Substitutions in an antibody Fv directed at Yaf9

The starting design was an antibody Fv for which modelling found no reliable position on its target, the protein AF-9 homolog (Yaf9) of Schizosaccharomyces pombe. All structures and changes in binding described here came from calculation, not experiment.

Target sequence: MAPNTRVSKCQISRPILVGNDAKPLTKEEKEKAPTDHTHTWRIFVEGVDGEDISKWVRKVVFKLHDTYNNPTRTIESPPFEVIETGWGEFDIMVRIFFAPEAHEKALTFYHHLKLHPYGPRMEEMKASGGLVESVQYEEIVFNEPFEYTYKLLSQNPIGDGHGLAVESEPDHPFSQQLEQDEADKLDFAIQEVKKTIEMYKQQVQSLQGQKSSTPVE

Starting design: VH: QVQLVQSGAEVKKPGASVKVSCKASGYTFTSYYMNWVRQAPGQGLEWIGVIHPSGGSTWLDQKFKDRVTITVDKSTSTAYMELSSLRSEDTAVYYCARSGYVQKSGPDYFDYWGQGTLVTVSS VL: EIVLTQSPATLSLSPGERATLSCRASQSVDYSGYSYMNWFQQKPGQPPKLLIHDASNRATGVPSRFSGSGSGTDFTLTISSLEPEDFAVYFCQQYSNWPYTFGGGTKVEIK

Backbone model:
């Protein structure tokens, strides 16, 4: 039974990643895709550093461009993602629905789908054969959460002290301290993504070494 | 105190463009979505679109997609809506309206509105 | 898009009377126990003012004579005893799905 009481003057937060990756279709993939499609892409909502957000996220709704069949996509279990093909960049509405026990209204994010190399990492993306990532670090802030939510999040802290409850002022939902903390958390999230990429690169190299030296049975 | 102050009334000819501004004060501009809504004389309200104030991403009603551009200037806490290829049917009061916390569960309805900007399109 | 149909278009009443305003959505605006329907009041020359959010919750500073009810596709705004300042136009608005849409309005006017 969920508690009826909100925790006064309290903010607790959780980082998430809202983003997409994309790559050009291979010749084989183009044969299976609609004629004018050029890329495959994936829109997603994920936790940082492997956090299982399904403990407090019930579902994610992705609203795609109206040209897609069934453009409102509802994902009720992890991975919270949609994989499609396409040719153009457009804005995707991402709506996150929380667990019923949280008594929180849904939260909406807007993500601009990136298919083509861009920004400071443009040359890196080109060198990878057009592999593109566009990832927003977002901090979900629970303002005066129900005790159920407070206990759930407090008992499952994010590493390095991020996501801990802080005192809030009801008339100023974002403080200068919170804004600075979000900038620091962005730097942290970028480093965690880099660590994850390096881990996968090492796993791929290990599997390739096994293939060349001791073939898998 | 939260305030949204819009630019003054405009009179335009068909085929022209108009750019309406909305200067926000009394809150952290980048913490809330900014919407544009219009109301033709004696008519109901029509949502035009919304902008994410940090990254500039927008979502527009399809009937405006080819003619509307919504932008922000974070340094002045000002949102803009530009409507091109004006027609007489575009005669309306144009409102900016704040909604939902960016990154935060909370109010996600239009809680503060600008005073409105009358745009009149006549030959 | 979700079409909202308000009725009646005009409601002519005297101060002290009960006003009942209806809003019907072309499809459900509910999700997981929430109704994504709001009500606004608009007086001539003024922007809309939020009265009710999420079907039944009064916005800050809104008198208790205003109440909202309903779910799914059928919603009602009730003004239990009209005051002189309540003669205005009332709009419902959904934010369940994009584009966000408004009803055509109900004008509550003095008889």
């Amino acid at each position: 039974m969920a508690p009826n009481t909100r925790v006064s003057k309290c903010q607790i937060s959780r980082p998430i990643l809202v983003g997409n990756d994309a790559k050009p279709l291979t010749k084989e993939e183009k044969e299976k895709a609609p004629t004018d499609h050029t890329h495959t892409w994936r829109i997603f909502v994920e936790g940082v550093d492997g956090e299982d957000i399904s403990k407090w996220v019930r579902k994610v709704v992705f609203k795609l461009h109206d040209t897609y069949n069934n453009p409102t996509r509802t994902i009720e279990s992890p991975p919270f993602e949609v994989i499609e093909t396409g040719w153009g960049e457009f804005d995707i509405m991402v709506r996150i629905f929380f667990a019923p026990e949280a008594h929180e209204k849904a939260l909406t994010f807007y993500h601009h789908l990136k298919l083509h190399p861009y920004g400071p990492r443009m040359e890196e993306m080109k060198a990878s054969g057009g592999l593109v990532e566009s990832v927003q670090y977002e901090e979900i802030v629970f303002n005066e959460p129900f005790e159920y939510t407070y206990k759930l999040l407090s008992q499952n802290p994010i590493g390095d002290g991020h996501g801990l409850a802080v005192e809030s002022e009801p008339d100023h939902p974002f403080s200068q301290q919170l804004e600075q903390d979000e900038a620091d958390k962005l730097d942290f999230a970028i480093q965690e993504v880099k660590k994850t990429i390096e881990m996968y690169k090492q796993q791929v190299q290990s599997l390739q070494g096994q293939k060349s030296s001791t073939p898998v049975e | 105190q939260v305030q949204l102050v819009q630019s003054g009334a405009e009179v335009k000819k068909p085929g022209a463009s108009v750019k309406v501004s909305c200067k926000a004060s009394g809150y952290t501009f980048t913490s809330y979505y900014m919407n544009w809504v219009r109301q033709a004389p004696g008519q109901g309200l029509e949502w035009i679109g919304v902008i994410h104030p940090s990254g500039g991403s927008t979502w527009l009603d399809q009937k405006f997609k080819d003619r509307v551009t919504i932008t922000v200037d974070k340094s002045t806490s000002t949102a803009y809506m530009e409507l091109s290829s004006l027609r007489s049917e575009d005669t309306a009061v144009y409102y900016c309206a704040r909604s939902g916390y960016v990154q935060k569960s909370g109010p996600d309805y239009f809680d503060y509105w600008g005073q409105g900007t009358l745009v009149t399109v006549s030959s | 898009e979700i079409v909202l149909t308000q009725s009646p278009a005009t409601l002519s009443l005297s101060p002290g009377e009960r006003a009942t305003l209806s809003c019907r959505a072309s499809q459900s605006v509910d999700y997981s126990g929430y109704s994504y329907m709001n009500w606004f009041q608009q007086k001539p020359g003024q922007p809309p003012k939020l009265l009710i959010h999420d079907a039944s919750n009064r916005a800050t500073g809104v008198p208790s004579r205003f109440s909202g009810s309903g779910s799914g596709t059928d919603f009602t705004l009730t003004i239990s005893s009209l005051e002189p300042e309540d003669f205005a136009v009332y709009f419902c608005q959904q934010y369940s799905n994009w584009p966000y849409t408004f009803g055509g309005g109900t004008k509550v006017e003095i008889k």

HC and LC mark the antibody's heavy and light chains, and residues with neither label belong to the target. Numbering is sequential along each chain. Each round was compared with the parent, the best design up to that point.

Round 1 changed V to I at HC position 50 and H to N at HC position 52, both in CDR-H2. Neither original residue had contacts that could be assigned. Computed binding went down. The variant also lacked a settled position, leaving no structural explanation, and the starting design remained the parent.

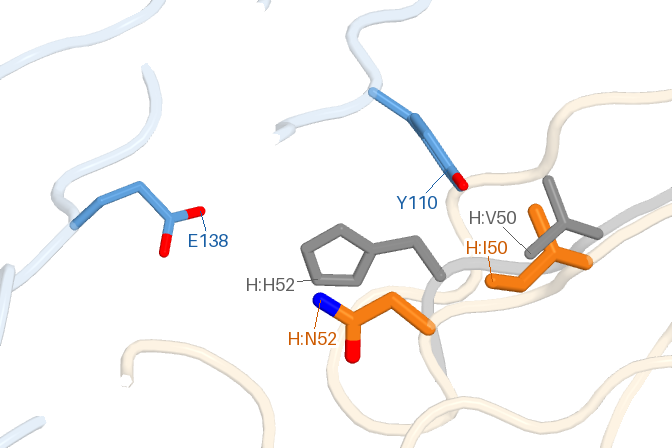
HC V50 to I and HC H52 to N, with old side chains in gray, new ones in orange, and target Y110 and E138 in blue. These views use one predicted model apiece and draw its polar contacts as dashes; the description keeps to bonds found in a majority of the models.

Round 2 paired Y to F at HC position 33, which removed a hydroxyl from CDR-H1, with H to N at HC position 52. The original contacts were again unknown. This pair was disfavored by the calculation, and the antibody still could not be placed with confidence.

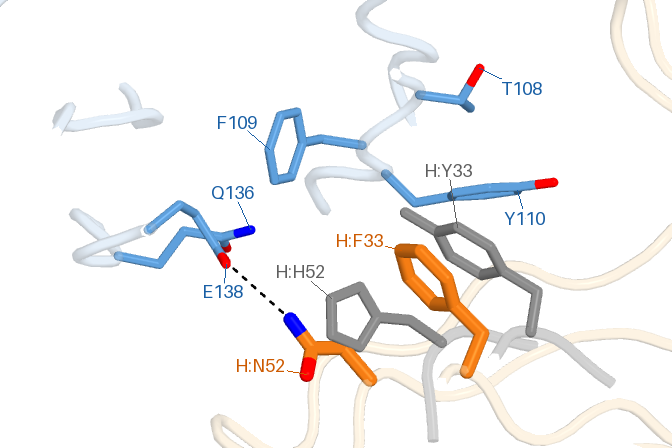
HC Y33 to F and HC H52 to N, with target T108, F109, Y110 and E138.

Round 3 combined H to N at HC position 52 with G to E at HC position 100 in CDR-H3, on the same unplaced parent. The modelled interaction got stronger, and the variant became the parent. A defined pose emerged, although neither new residue touched the target consistently. Glutamate allows less backbone freedom than glycine and may have helped shape the loop, but neither substitution was tested alone.

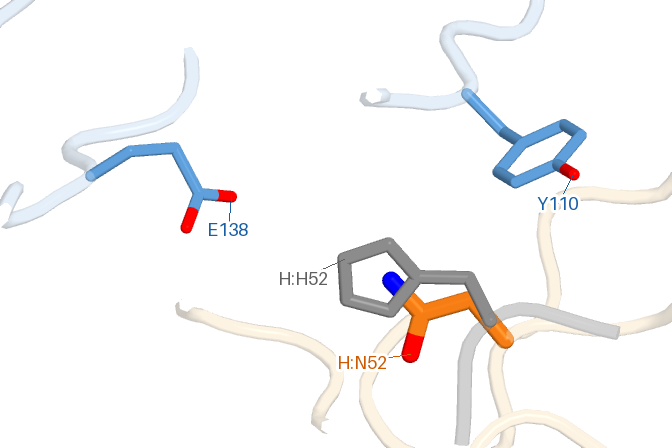
HC H52 to N, with target Y110 and E138.

Round 4 changed G to R at HC position 55 and E to G at HC position 100, two sites without persistent target contacts. The result was a poorer predicted binder that no longer had a dependable pose. Either the bulky arginine or the flexible glycine could have been responsible.

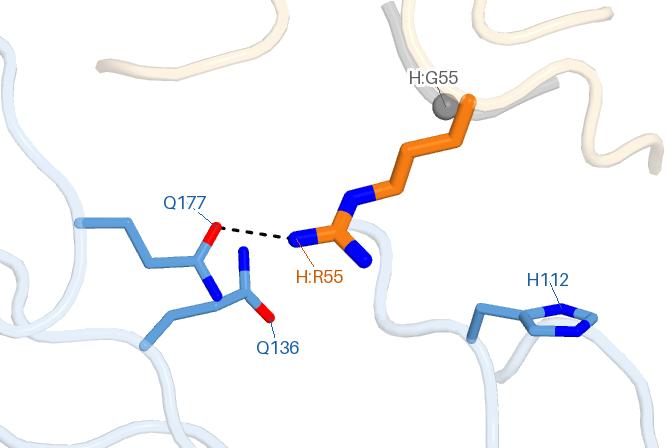
HC G55 to R, with target H112, Q136 and Q177 and the parent overlaid on the new pose.

In round 5, S to D at HC position 31 accompanied E to G at HC position 100. Neither old residue had a lasting hold on the target. Computed binding probably went down, so the parent was kept. The replacements made no regular contacts either, which left the apparent loss unexplained.

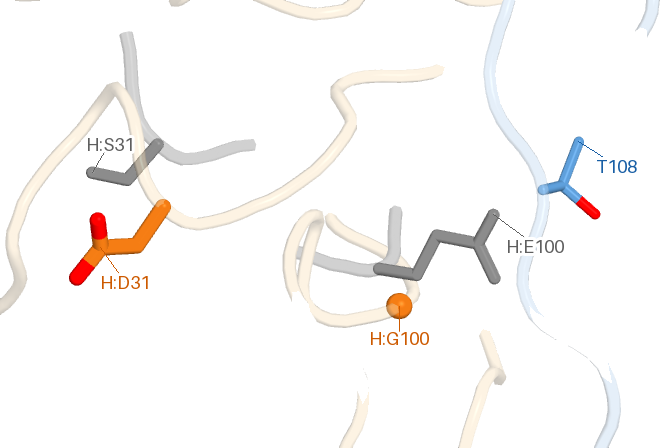
HC S31 to D and HC E100 to G, with target T108.

Round 6 altered CDR-H3 by E to G at HC position 100, Y to A at HC position 109 and Y to I at HC position 112. None of these had engaged the target steadily. The variant was expected to be a much weaker binder, and its placement became uncertain. The replaced residues may have supported the loop's conformation from within the antibody.

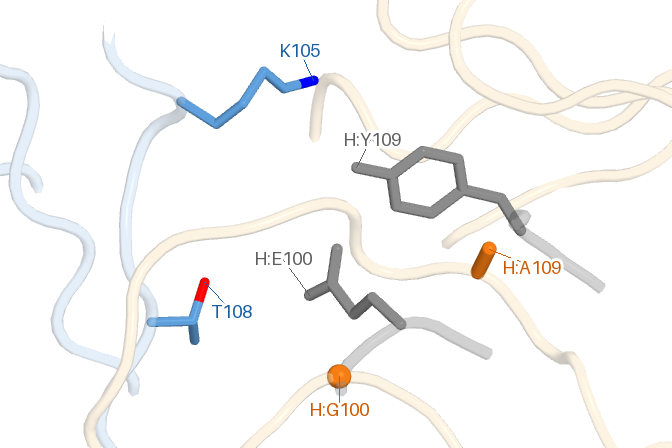
HC Y109 to A and HC E100 to G, with target K105 and T108.

Round 7 joined E to G at HC position 100 with S to Y at HC position 105. The glutamate had no regular partner, while the serine grazed target K105 and L107. Computed binding fell sharply, and no trustworthy pose remained. A large ring on a more flexible loop may have been hard to accommodate.

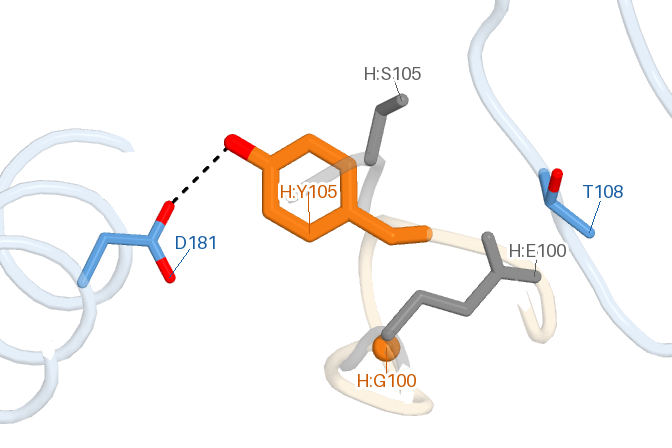
HC S105 to Y and HC E100 to G, with target T108 and D181 and the parent overlaid on the new pose.

Round 8 made a single substitution in CDR-L3, Y to L at LC position 100. The tyrosine had formed a hydrogen bond with target Y110. The calculation favored leucine, and it was carried forward. LC L100 made no consistent target contact, and LC Y95 also stopped packing against K105, so the contacts did not explain the gain. Perhaps the smaller, nonpolar side chain let the neighboring loops settle more comfortably.

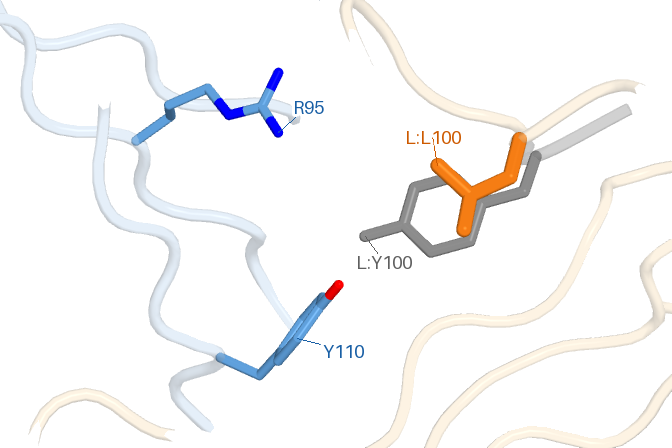
LC Y100 to L, with target R95 and Y110.

Round 9 changed E to G at HC position 100, Q to Y at HC position 103 and L to Y at LC position 100. Of the old residues, only the glutamine reached the target, brushing E139 and V141. The modelled interaction got far weaker, and the pose became unreliable. Because earlier substitutions were reversed at the same time, the loss could not be assigned to HC Y103.

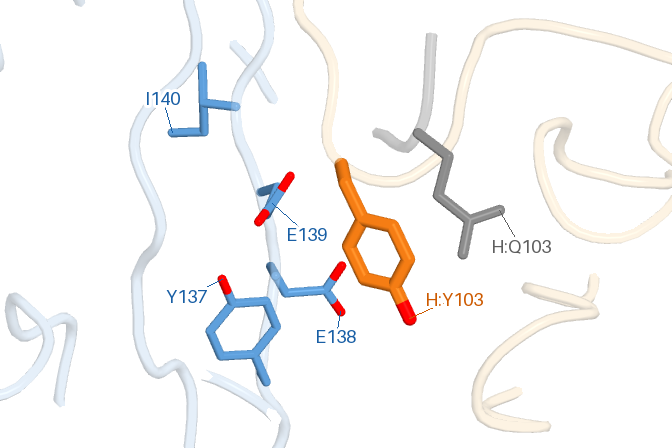
HC Q103 to Y, with target Y137, E138, E139 and I140.

Round 10 introduced Q to I at HC position 103 and K to T at HC position 104. The glutamine lightly touched E139 and V141, and the lysine had no stable partner. This was a much poorer predicted binder, with no clear position on the target. Both replacements branch close to the backbone, and side by side they may have restricted CDR-H3 unfavorably.

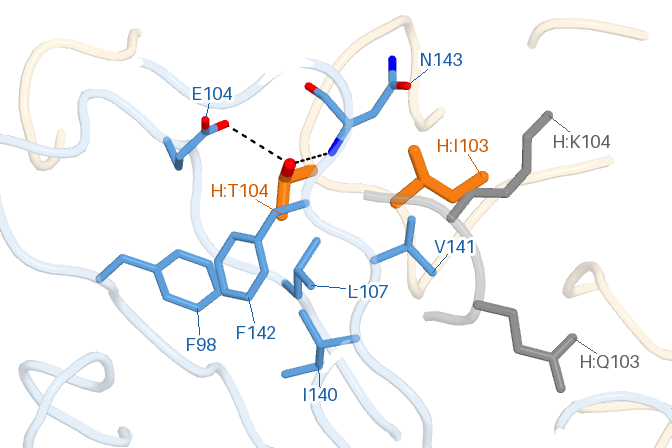
HC Q103 to I and HC K104 to T, with target F98, E104, V141 and F142 and the parent overlaid on the new pose.

Round 11 tested G to R at HC position 55 alone, where the glycine had made no sustained contact. The variant was probably a weaker predicted binder and was set aside. The arginine packed against Q136, hydrogen-bonded to the Y137 backbone and formed a salt bridge with E138, while HC T28 gained contacts with F174 and E179. However, HC S57 lost H111 and H112, and HC W59 lost K63. These losses may have outweighed a well-matched charge pair.

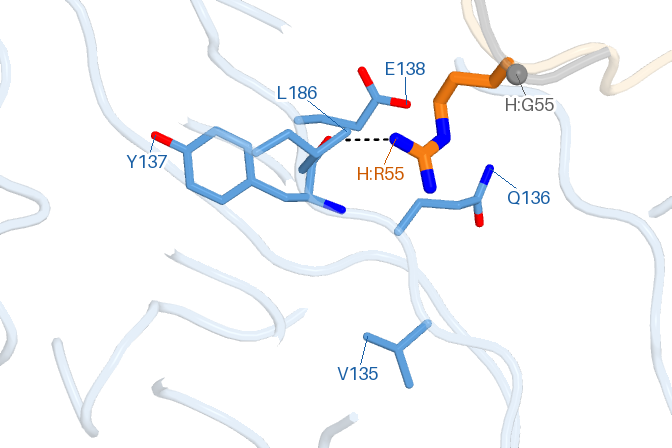
HC G55 to R, with target Q136, Y137 and E138 and the parent overlaid on the new pose.

Round 12 changed G to S at HC position 106 and Y to W at LC position 31. The glycine just reached K105, while the CDR-L1 tyrosine lay against F97 and hydrogen-bonded to the F98 backbone. The pair was strongly disfavored by the calculation, and the antibody lost its defined placement. Tryptophan is larger than tyrosine and lacks its hydroxyl, so it may have fitted poorly, though CDR-H3 may equally have needed the glycine.

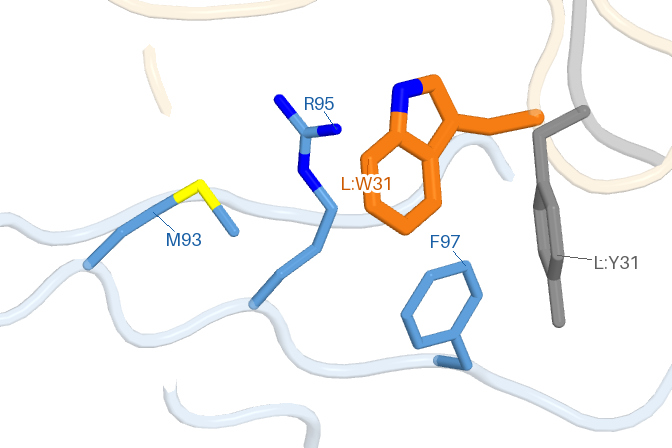
LC Y31 to W, with target M93, R95 and F97 and the parent overlaid on the new pose.

Round 13 combined E to G at HC position 100, S to F at HC position 105 and L to Y at LC position 100. The serine had skimmed N143, and the others had no regular contacts. The modelled interaction probably got weaker, and the parent stood. The phenylalanine packed among I96, L107, T108, F109 and E138, and LC Y100 regained its hydrogen bond to Y110. Yet the antibody shifted, and HC S57 parted from Y110, H111 and H112, which may have offset the new packing.

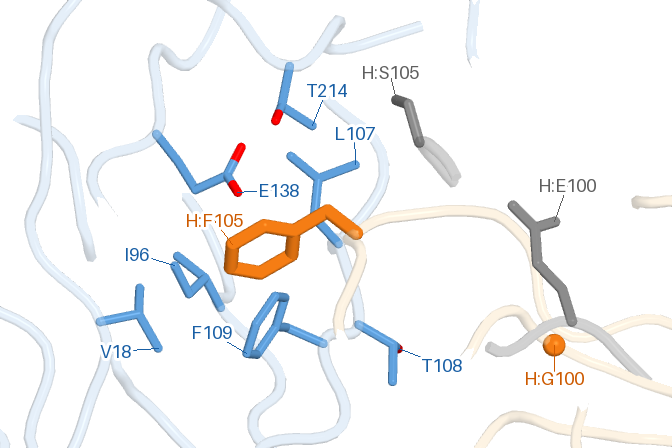
HC S105 to F and HC E100 to G, with target I96, L107, F109 and E138 and the parent overlaid on the new pose.

Round 14 changed P to S at HC position 107 and N to D at LC position 97. The proline had marginal contact with K105, as did the asparagine with R95. Computed binding went up, and both substitutions passed into the parent. The serine still only brushed K105, but the aspartate formed a salt bridge with K63. That charge pair was a plausible source of the gain, although its effect was not isolated and LC Y36 and LC D54 lost their packing against K105.

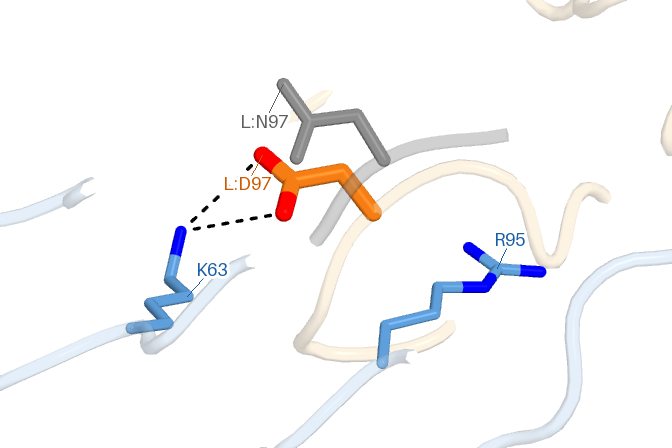
LC N97 to D, with target K63 and R95.

Round 15 introduced T to F at HC position 30 and W to L at LC position 98. The threonine had no steady partner. The tryptophan rested against R95, T108 and Y110, hydrogen-bonded to Y110, and bonded to K63 through its own backbone. The variant was expected to be a weaker binder. Leucine kept the backbone bond and packed against M93 and Y110, but lost R95, T108 and the hydrogen bond to Y110, while HC F30 only grazed D187. Elsewhere, HC T28 and HC Y33 gained contacts, and HC W59 left I92 and M93. Removing the broad indole ring was the likelier cause, though the pair was not separated.

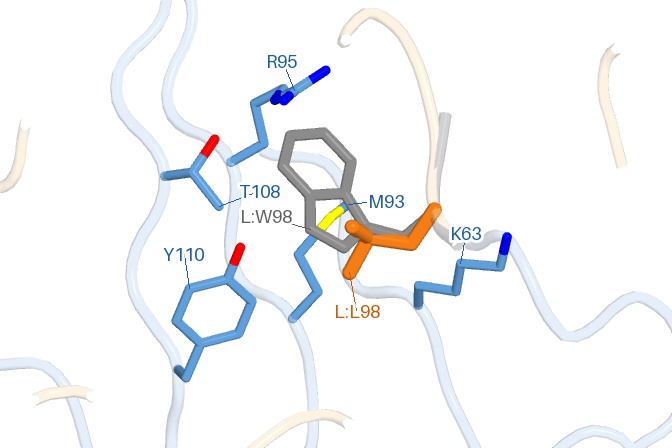
LC W98 to L, with target K63, M93, R95, T108 and Y110.

Round 16 changed G to R at HC position 55, K to T at HC position 104 and S to V at HC position 105. Among the old residues, only the serine made even a slight contact, with N143. The result was a better predicted binder and became the parent. The arginine again engaged Q136, Y137 and E138. The threonine packed against V141, and the valine settled against F98, E104 and F142.

Both HC V105 and HC Q103 now formed backbone-to-backbone hydrogen bonds with V141, suggesting that CDR-H3 had paired with a target strand. Threonine and valine favor the extended backbone that such pairing requires. HC Q103 also packed against E139 and LC Y36 recovered K105, although HC W59 lost I92 and M93. Since arginine alone had probably been unfavorable in an earlier parent, the CDR-H3 pair may have mattered more, but the gain belonged to the combination.

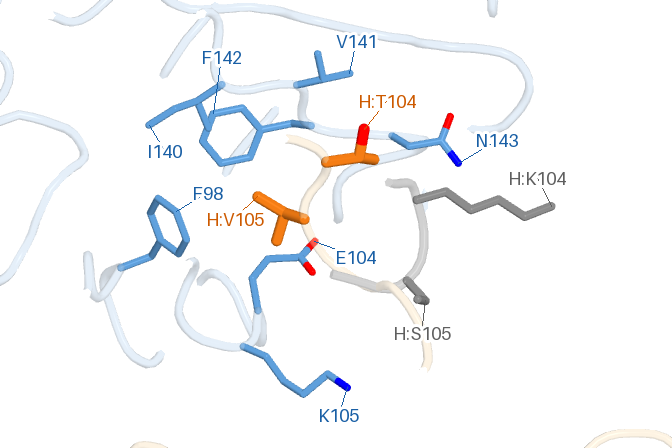
HC K104 to T and HC S105 to V, with target F98, E104, V141 and F142 and the preceding parent overlaid on the new pose.

Round 17 tested Q to I at HC position 103 alone. The glutamine lay against E139, with its backbone bonded to that of V141. The modelled interaction got weaker. The pose moved, and isoleucine packed against F98, E104, L107 and F142, while HC V105 lost F98 and E104 and HC T104 lost V141. The added hydrophobic residue appeared to compete for the valine's patch and pull the loop out of alignment, a cost that new contacts from HC T28 did not repay.

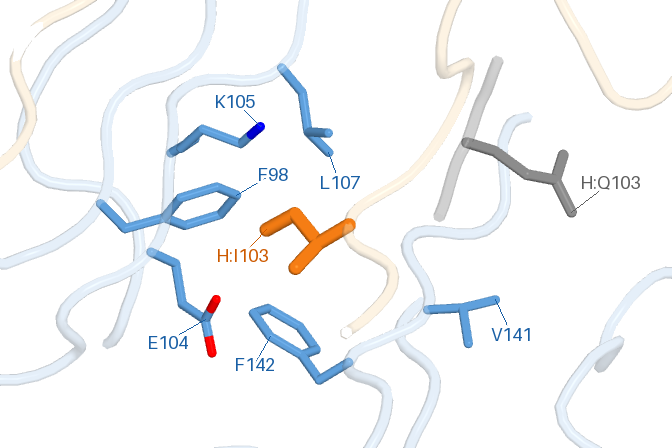
HC Q103 to I, with target F98, E104, L107, V141 and F142 and the parent overlaid on the new pose.

Round 18 changed Q to R at HC position 62, S to G at HC position 99 and G to D at LC position 33. The framework glutamine had faintly touched H65 and D66, and the others had no lasting contacts. Computed binding was essentially unchanged, so the parent was retained. The arginine packed and hydrogen-bonded with H65 and formed a salt bridge with D66, the aspartate bonded to H103, and the glycine stayed unengaged. HC Y27 and HC T28 reached D171, but HC Q103 lost E139 and LC Y95 lost its bond to K105. The new polar contacts may merely have balanced these losses and the cost of shedding water.

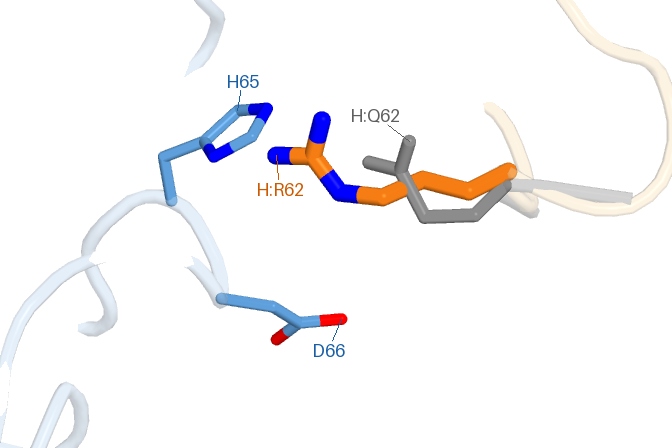
HC Q62 to R, with target H65 and D66.

The best design overall came from round 16 and was a far better predicted binder than the start, with a confidently modelled interface. It carried HC N52, R55, E100, T104, V105 and S107, together with LC D97 and L100.

Final design: VH: QVQLVQSGAEVKKPGASVKVSCKASGYTFTSYYMNWVRQAPGQGLEWIGVINPSRGSTWLDQKFKDRVTITVDKSTSTAYMELSSLRSEDTAVYYCARSEYVQTVGSDYFDYWGQGTLVTVSS VL: EIVLTQSPATLSLSPGERATLSCRASQSVDYSGYSYMNWFQQKPGQPPKLLIHDASNRATGVPSRFSGSGSGTDFTLTISSLEPEDFAVYFCQQYSDWPLTFGGGTKVEIK

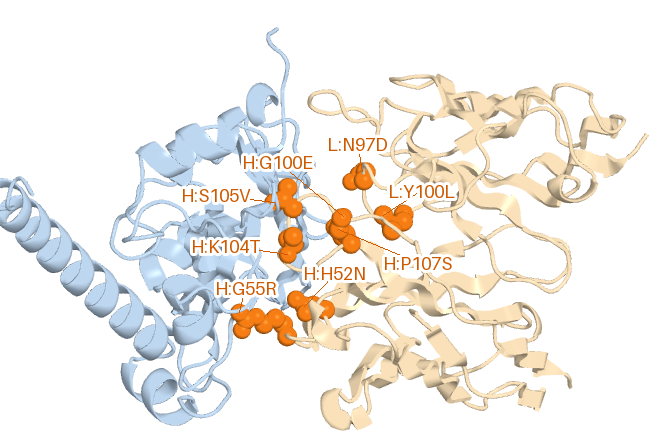
The whole final complex, with the target in pale blue, the binder in pale orange and side chains that differ from the start as orange spheres.

The predictions favored a binder that laid CDR-H3 along the target strand at V141, with glutamine at HC 103 and compact, branched residues at HC 104 and 105, the latter reaching F98 and F142. They also favored aromatic and nonpolar packing around Y110, supplied by HC Y33, HC V50, HC W59 and LC W98, and tyrosines at LC 31, 34 and 36 to cover F97 and the loop from H103 to A106. Complementary charges completed the modelled interface, with LC D97 facing K63, LC D54 facing K105 and, alongside the revised CDR-H3, HC R55 facing E138.

Away from direct contact, the calculation preferred leucine to tyrosine at LC 100 and leaned against every combination that restored glycine at HC 100. It disfavored isoleucine at HC 103. Variants with aromatic rings at HC 103 or 105, or with replacements for LC Y31, LC W98 or HC Y109 and Y112, also tended to fare worse, although each carried other substitutions. Added contacts alone were not enough to raise predicted binding, and the substitutions to treat with most caution were those that unsettled the pose or pulled CDR-H3 off its partner strand.